# Substitutions in a minibinder against a transposase IS30-like HTH domain-containing protein

The target is a transposase IS30-like HTH domain-containing protein.

Target sequence: MGLFKTKSQDGWKVNYIKEFNEMRDAYEEKLRVKQMEIESLKEEIEHLRLLRNNLKPKEKQIKDSDIEQIKELRNNGLSYREISKETSWSKATVCRVLNGLYD

Starting binder sequence: SEEREFRRQYRIYRRVADRMVDEIEERYDDAIDEKDEDKKAKALERVRDEIEDALRMYDEVRDFMRRVFRQDGDPELRELIDRADDVDDEINN

Folding the sequences together gives this model.
């Protein structure tokens, strides 16, 4: 059946099917490659997030030198908020220091 | 004519399918260049969803062609349509 040189009388239908198949094959290959690349990149991003979270330092422990710095700034007239900004300690930590909880 | 009516519908599907690929490529390139990990992940997720939509569009065009050409009885048309089905099954596996 397919050995005849003459196409069927509906040659335009064959042409559209072939055109579609060629376009689909080219585009689907490209899209499937991008699909695989996206999944690989998403896995890489997730691994980096886990590493960052596991390597993220815990909140540093307050030391005697930090306590003295906070007390010195208070003696210089800074508010709890100003001390917190200057030292990068939370206001709650500053409050605890100034109320003697670390003494 | 029959060809003219088919061509009108096919050209609509084709234009949409071509545009989807172009938009996917542009958004993929933008997503790859994103420096923020969270934004990059979200952008890649959107591109993945668009790829799935584009793949469904090609299934819709094939199904349209299968419906229109199903009753012709032309062995060459049936073979070409069946080849499209074989490719689709492989991709979905």
């Amino acid at each position: 059946m397919g050995l005849f040189k003459t196409k069927s009388q509906d040659g335009w239908k064959v042409n559209y099917i072939k055109e579609f198949n060629e376009m689909r094959d080219a585009y689907e290959e490209k899209l499937r490659v991008k699909q695989m690349e996206i999944e690989s990149l998403k896995e890489e991003i997730e691994h980096l997030r886990l590493l960052r979270n596991n390597l993220k330092p815990k909140e540093k422990q307050i030391k005697d030198s930090d306590i003295e710095q906070i007390k010195e700034l208070r003696n210089n007239g800074l508010s709890y908020r100003e001390i917190s900004k200057e030292t990068s300690w939370s206001k709650a930590t500053v409050c605890r220091v100034l109320n003697g909880l670390y003494d | 004519s029959e060809e003219r009516e088919f061509r009108r519908q096919y050209r609509i599907y084709r234009r949409v399918a071509d545009r989807m690929v172009d938009e996917i490529e542009e958004r993929y390139d933008d997503a790859i260049d994103e420096k923020d990990e969270d934004k990059k992940a979200k952008a890649l997720e959107r591109v993945r969803d668009e790829i799935e939509d584009a793949l469904r569009m090609y299934d819709e065009v094939r199904d349209f062609m299968r419906r229109v050409f199903r009753q012709d009885g032309d062995p060459e048309l049936r073979e070409l349509i069946d080849r499209a089905d074989d490719v689709d099954d492989e991709i979905n596996n």

All structures are predicted, and every binding outcome is computed from their interfaces rather than measured.

## Trial 1

E3K in the binder is expected to leave affinity about the same. On helix 1, lysine lies against target Trp12 as glutamate did, which suggests that this contact is indifferent to the sign of the charge. The starting design remains the current lead.

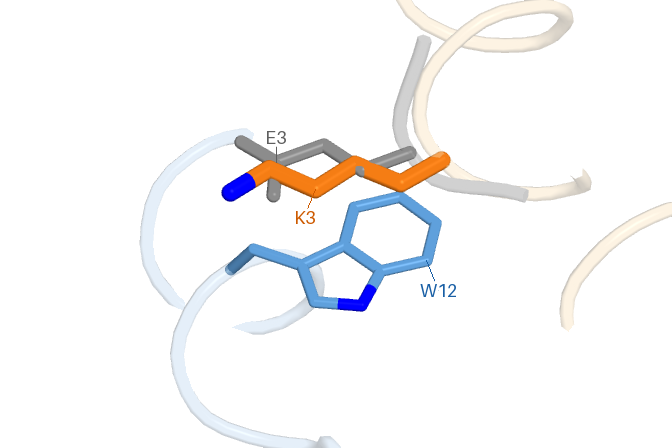
E3K beside target Trp12, with the old side chain in gray, the new one in orange and the target in blue. Throughout, dashed lines are the polar contacts of just the one model drawn; the text goes by what most predictions agree on, which may be fewer bonds.

## Trial 2

I32Y+E37N+L44F+I51S greatly weakens predicted binding. The variant cannot be placed reliably, so its contacts are unknown. In the current lead, Ile32 grazes target Leu41, Glu37 pairs with target Arg52, and Leu44 and Ile51 on helix 2 cover target Leu31, Ile38 and Leu41. Larger rings may crowd this hydrophobic stripe, and serine may leave it exposed. The set is dropped.

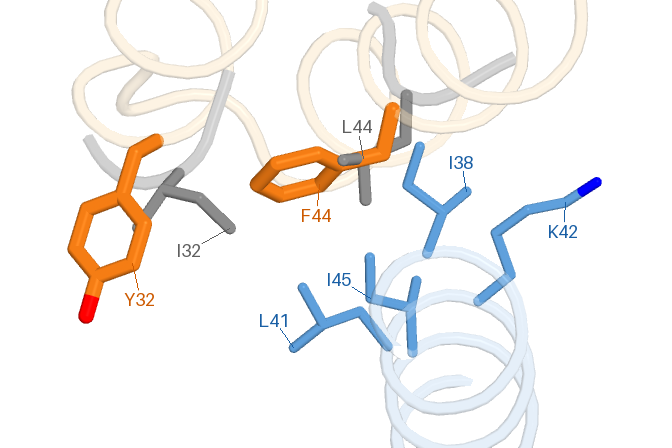
L44F and I32Y, overlaid on the earlier pose, near target Ile38, Leu41, Lys42 and Ile45.

## Trial 3

The predicted verdict on F6K+E25Q+R48W+L55V is far worse, and none is kept. Again no dependable complex emerges. The substitutions remove the Phe6 ring that meets target Trp12 and Tyr16, along with the charges that pair binder Glu25 and Arg48 with target Lys30 and Glu39. They also shorten Leu55 beside target Leu31. These effects cannot be separated.

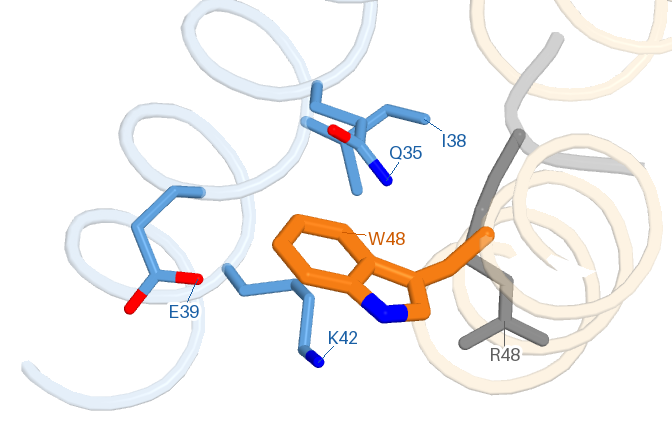
R48W with target Gln35, Ile38, Glu39 and Lys42.

## Trial 4

I91W is predicted to make the binder about as potent as the current lead. Tryptophan on helix 4 touches target Glu28 and Arg32, just as isoleucine does. The larger ring finds no new partner and is not adopted.

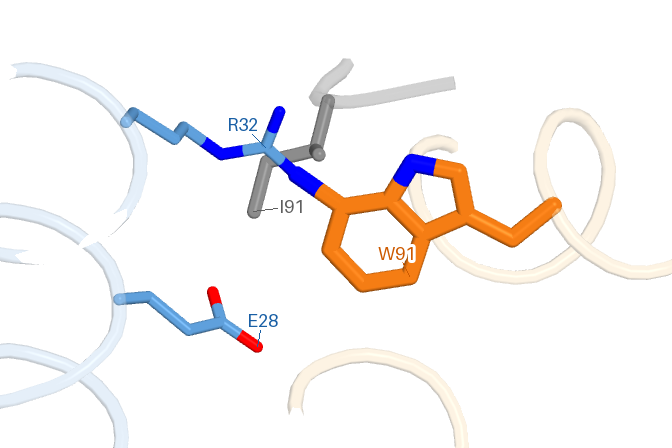
I91W with target Glu28 and Arg32.

## Trial 5

Y58Q is expected to raise affinity, and the variant becomes the current lead. Tyr58 on binder helix 2 spans target Phe20, Met23, Arg24, Tyr27 and Glu28, whereas glutamine retains only Arg24. The reduced contact does not explain the gain. One possibility is that the tyrosine hydroxyl is poorly accommodated here.

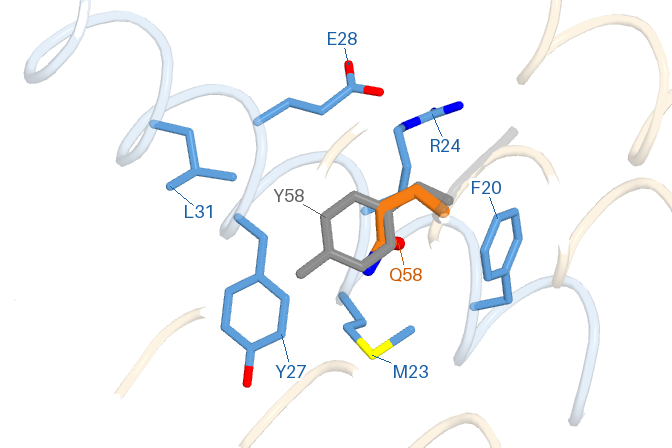
Y58Q among target Phe20, Met23, Arg24, Tyr27 and Glu28.

## Trial 6

E37I+R48Y strengthens modelled binding, and both helix 2 substitutions carry forward. Binder position 37 trades a salt bridge with target Arg52 for packing against target Leu48, Arg49 and Arg52, while neighboring binder Asp38 takes over the bridge. Arg48 of the binder sat near the like charge of target Lys42. Its tyrosine replacement keeps contact with target Ile38, reaches Gln35 and hydrogen-bonds to Glu39. Added nonpolar contact and reduced repulsion could both contribute.

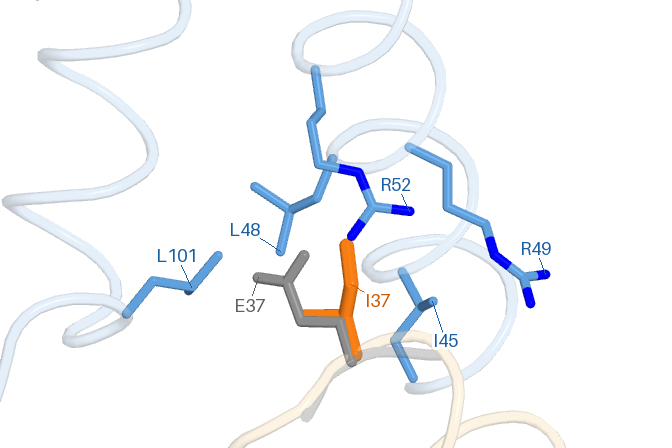
E37I with target Ile45, Leu48, Arg49 and Arg52.

## Trial 7

In a word, the prediction for R62Y is neutral. Tyrosine on helix 2 keeps the contact with target Phe20 and rests against target Arg24, where arginine brought a like charge. Elsewhere, binder Arg14 loses its salt bridge to target Glu19, possibly offsetting any local benefit. The current lead keeps Arg62.

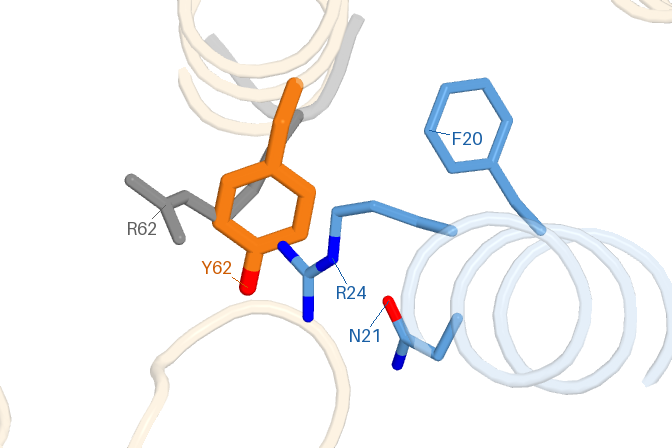
R62Y with target Phe20, Asn21 and Arg24.

## Trial 8

F69H+L77A is predicted to render the binder less potent than the current lead. Phe69 on helix 2 and Leu77 on helix 3 together cover target Trp12, Lys13, Val14 and Ile17. The more polar histidine reaches only Ile17, and alanine makes no lasting contact. Uncovering this largely hydrophobic patch plausibly explains the decline, and the pair is discarded.

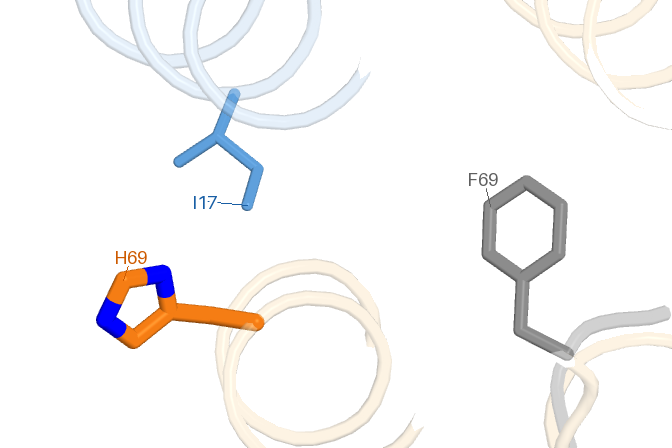
F69H beside target Ile17.

## Trial 9

F69M+E76D is expected to lower affinity and is not retained. Methionine preserves the contact with target Ile17 but gives up Trp12 and Lys13. Asp76 on binder helix 3 only brushes target Val14, where glutamate had no stable partner. As methionine is nonpolar too, the result hints that binder position 69 depends on shape as well as hydrophobicity.

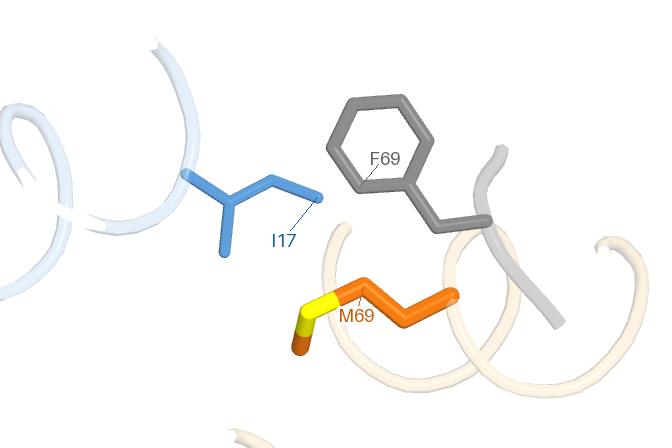
F69M beside target Ile17.

## Trial 10

E2D+L55V weakens computed binding, so the current lead stands. Both side chains become shorter. Binder Asp2 escapes the like charge of target Asp10, but loses the salt bridge to target Lys13 and most contact with Trp12. Val55 scarcely reaches target Glu28 and Leu31, which leucine covered. Lost reach may matter, as may valine's poorer fit to a helical backbone.

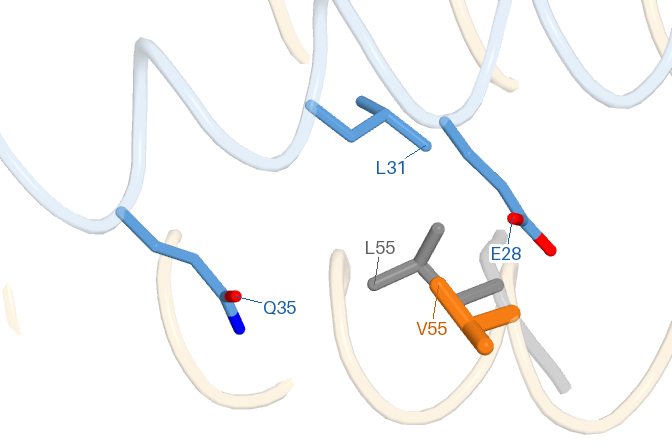
L55V with target Glu28, Leu31 and Gln35.

## Trial 11

The predicted verdict on E2S+Y28F+Q58F+V87L is better, and all four enter the current lead. Phe58 keeps target Arg24 and regains Met23, Tyr27 and Glu28, consistent with a site that accepts a ring lacking the hydroxyl. Phe28 on helix 1 exchanges a hydrogen bond to target Glu37 for packing against it, while staying on target Lys34 and Ile38. Binder position 87 remains off the interface.

Binder Ser2 sheds the same contacts as Asp2 did, so the salt bridge from this position appears dispensable. No individual substitution can be credited with the gain.

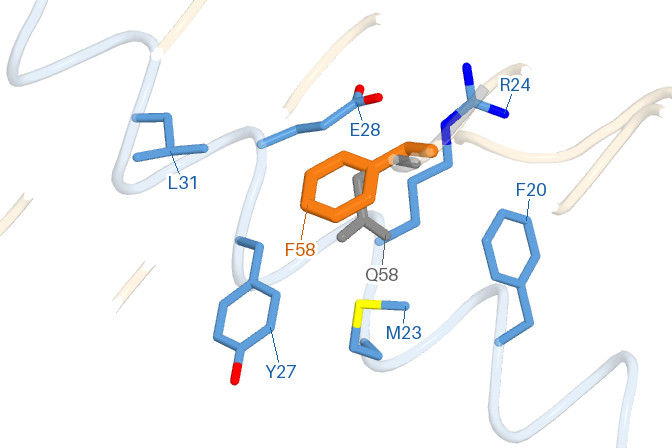
Q58F among target Phe20, Met23, Arg24, Tyr27 and Glu28.

## Trial 12

R7H+F28I+E45Q+L87F is predicted to leave the binder far less potent, and the set is rejected. His7 and Gln45 gain hydrogen bonds to target Tyr16 and Lys42, respectively, and Phe87 stays clear of the target. However, Ile28 no longer reaches target Glu37, and binder Arg14 and Glu25 lose their salt bridges to target Glu19 and Lys30. Helix 1 may sit less well overall, at a cost the new hydrogen bonds do not repay.

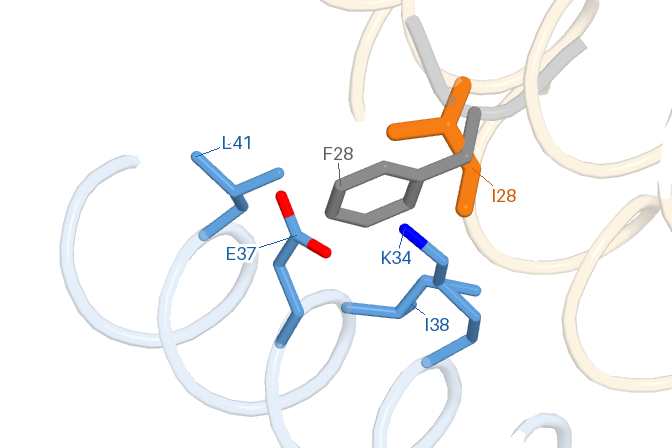
F28I with target Lys34, Glu37, Ile38 and Leu41.

## Trial 13

Y48A+R62A is expected to leave affinity essentially intact, and the current lead is unchanged. Ala48 still touches target Ile38 but loses Gln35 and Glu39. Ala62 still touches target Phe20 and places no charge near Arg24. Neither large side chain appears essential, although a new salt bridge between binder Arg83 and target Asp25 may mask a loss.

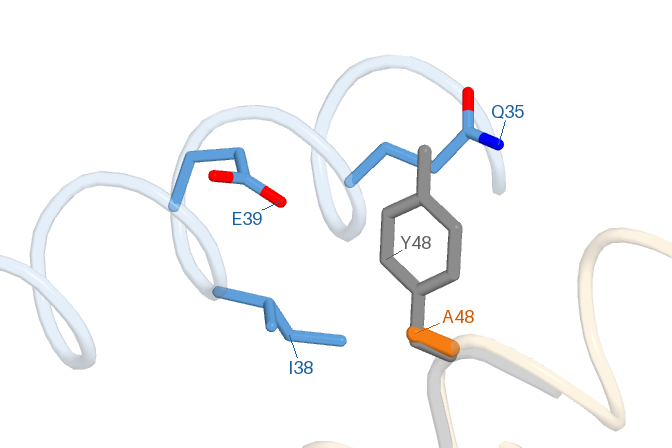
Y48A with target Gln35, Ile38 and Glu39.

## Trial 14

R7M+L44E+D59E+F69W sharply weakens predicted binding and is dropped. Met7 keeps the contact with target Tyr16, and Glu59 avoids the like charge of target Glu28. Glu44 forms a salt bridge with target Lys42, but it also puts a carboxylate against target Ile38 and Leu41, previously covered by leucine. Trp69 holds none of phenylalanine's contacts. The cost of burying a charge and the vacated patch at target Trp12 are both plausible causes.

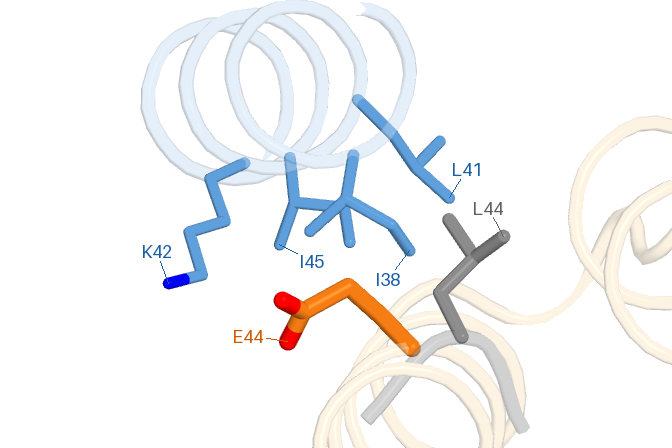
L44E with target Ile38, Leu41, Lys42 and Ile45.

## Trial 15

In short, S2P+M65Y+F69T+D85R is modelled as far worse. Pro2 settles against target Trp12, Tyr65 retains methionine's contacts with target Ile17 and Phe20, and binder loop position 85 remains unengaged. Thr69 keeps target Ile17 but loses Trp12 and Lys13. That loss echoes earlier trials, though the accompanying substitutions may also contribute. None carries forward.

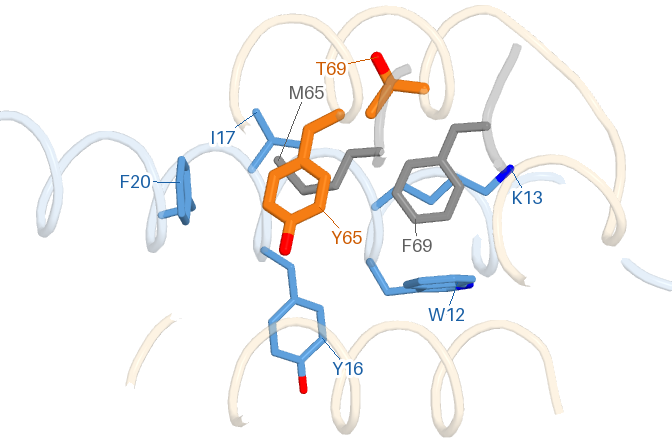
M65Y and F69T with target Trp12, Lys13, Tyr16, Ile17 and Phe20.

## Trial 16

F6Y+D18N+E25I+D74I is predicted to make the binder much less potent than the current lead, which stays in place. Tyr6 still meets target Trp12 and Tyr16, Asn18 preserves a hydrogen bond to target Tyr27, and Ile74 removes a like charge near target Asp10. Ile25, however, gives up the salt bridge to target Lys30 and the contact with Lys34. Binder Arg14 also parts from target Glu19, and Phe58 from target Met23 and Arg24, suggesting a wider disturbance.

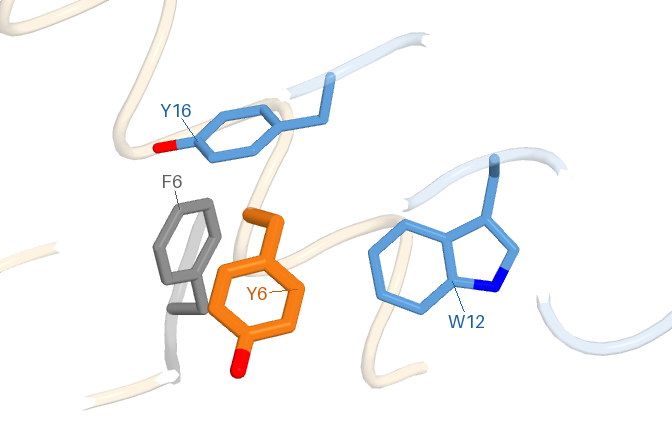
F6Y with target Trp12 and Tyr16.

## Trial 17

L55Y is expected to leave affinity roughly where it is. In the current lead, Leu55 on helix 2 contacts only target Glu28. Tyrosine extends to target Leu31 and Gln35, with hydrogen bonds to Gln35 and the Arg32 backbone. These additions bring no clear predicted benefit, perhaps because the polar groups must give up bonds to water. Leucine stays.

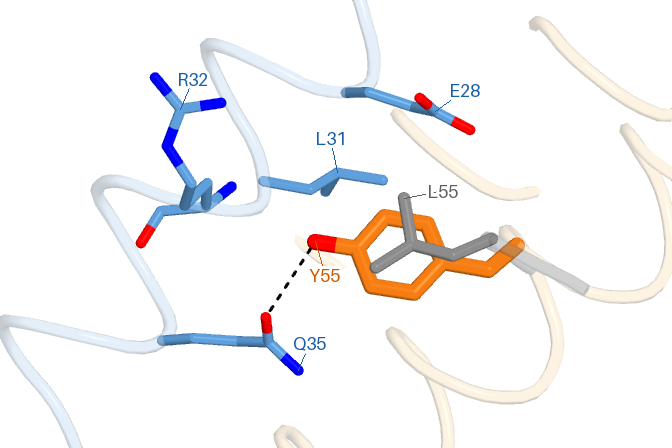
L55Y with target Glu28, Leu31, Arg32 and Gln35.

## Trial 18

V21I+F69T greatly weakens modelled binding and is not kept. Ile21 on helix 1 retains target Tyr27 and adds Leu31, while Thr69 again loses target Trp12 and Lys13. Binder Glu25 also slips off target Lys34, and Phe58 off target Met23, as in trial 15. The shared F69T is the likelier cause, although crowding by Ile21 cannot be excluded.

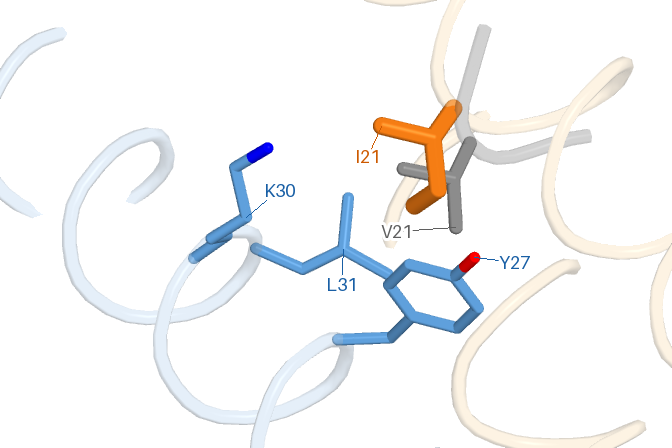
V21I with target Tyr27, Lys30 and Leu31.

## Final design

The best design is the lead from trial 11, which carries E2S+Y28F+E37I+R48Y+Y58F+V87L relative to the start. It is predicted to bind far better than the starting design, and its interface is modelled with confidence.

Final binder sequence: SSEREFRRQYRIYRRVADRMVDEIEERFDDAIDEKDIDKKAKALERVYDEIEDALRMFDEVRDFMRRVFRQDGDPELRELIDRADDLDDEINN

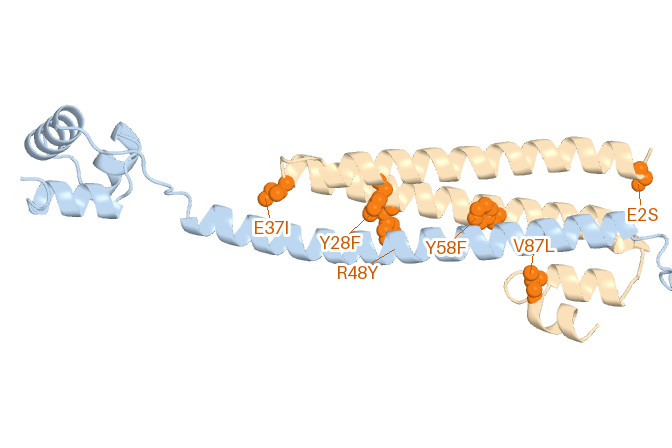
The final complex, with the target in pale blue, the binder in pale orange and the side chains that differ from the start as orange spheres.

## What the target wants from a binder

The predictions favor close nonpolar coverage along the target's helical face, chiefly from binder helices 1 and 2. At one end, binder Phe6, Met65, Phe69 and Leu77 cover target Trp12, Tyr16, Ile17 and Phe20. Phe69 has the most consistent support: every variant with histidine, methionine, tryptophan or threonine there fares worse, although each carries other substitutions.

In the middle, the predictions prefer glutamine to tyrosine at binder position 58, and the best design has phenylalanine. Farther along, that design places Phe28, Leu44 and Ile51 over the stripe formed by target Leu31, Ile38 and Leu41, and Ile37 against target Leu48. Binder position 48 appears to tolerate either tyrosine or alanine, and position 55 accepts leucine or tyrosine.

Complementary charges flank this core, with binder Arg14 at target Glu19, binder Glu25 at target Lys30, and binder Asp38 at target Arg49 and Arg52. Several poorer variants lose some of these pairs, though a neutral variant also lacks the Arg14 bridge.

On the evidence of combined substitutions, the predictions argue against replacing binder Phe69, putting polar side chains at positions 44 or 51, shortening Leu55 or Leu77, and removing the charge of Glu25. They also give little reason to add bulk for its own sake, since larger aromatic side chains at binder positions 55, 62 and 91 each leave predicted affinity about the same.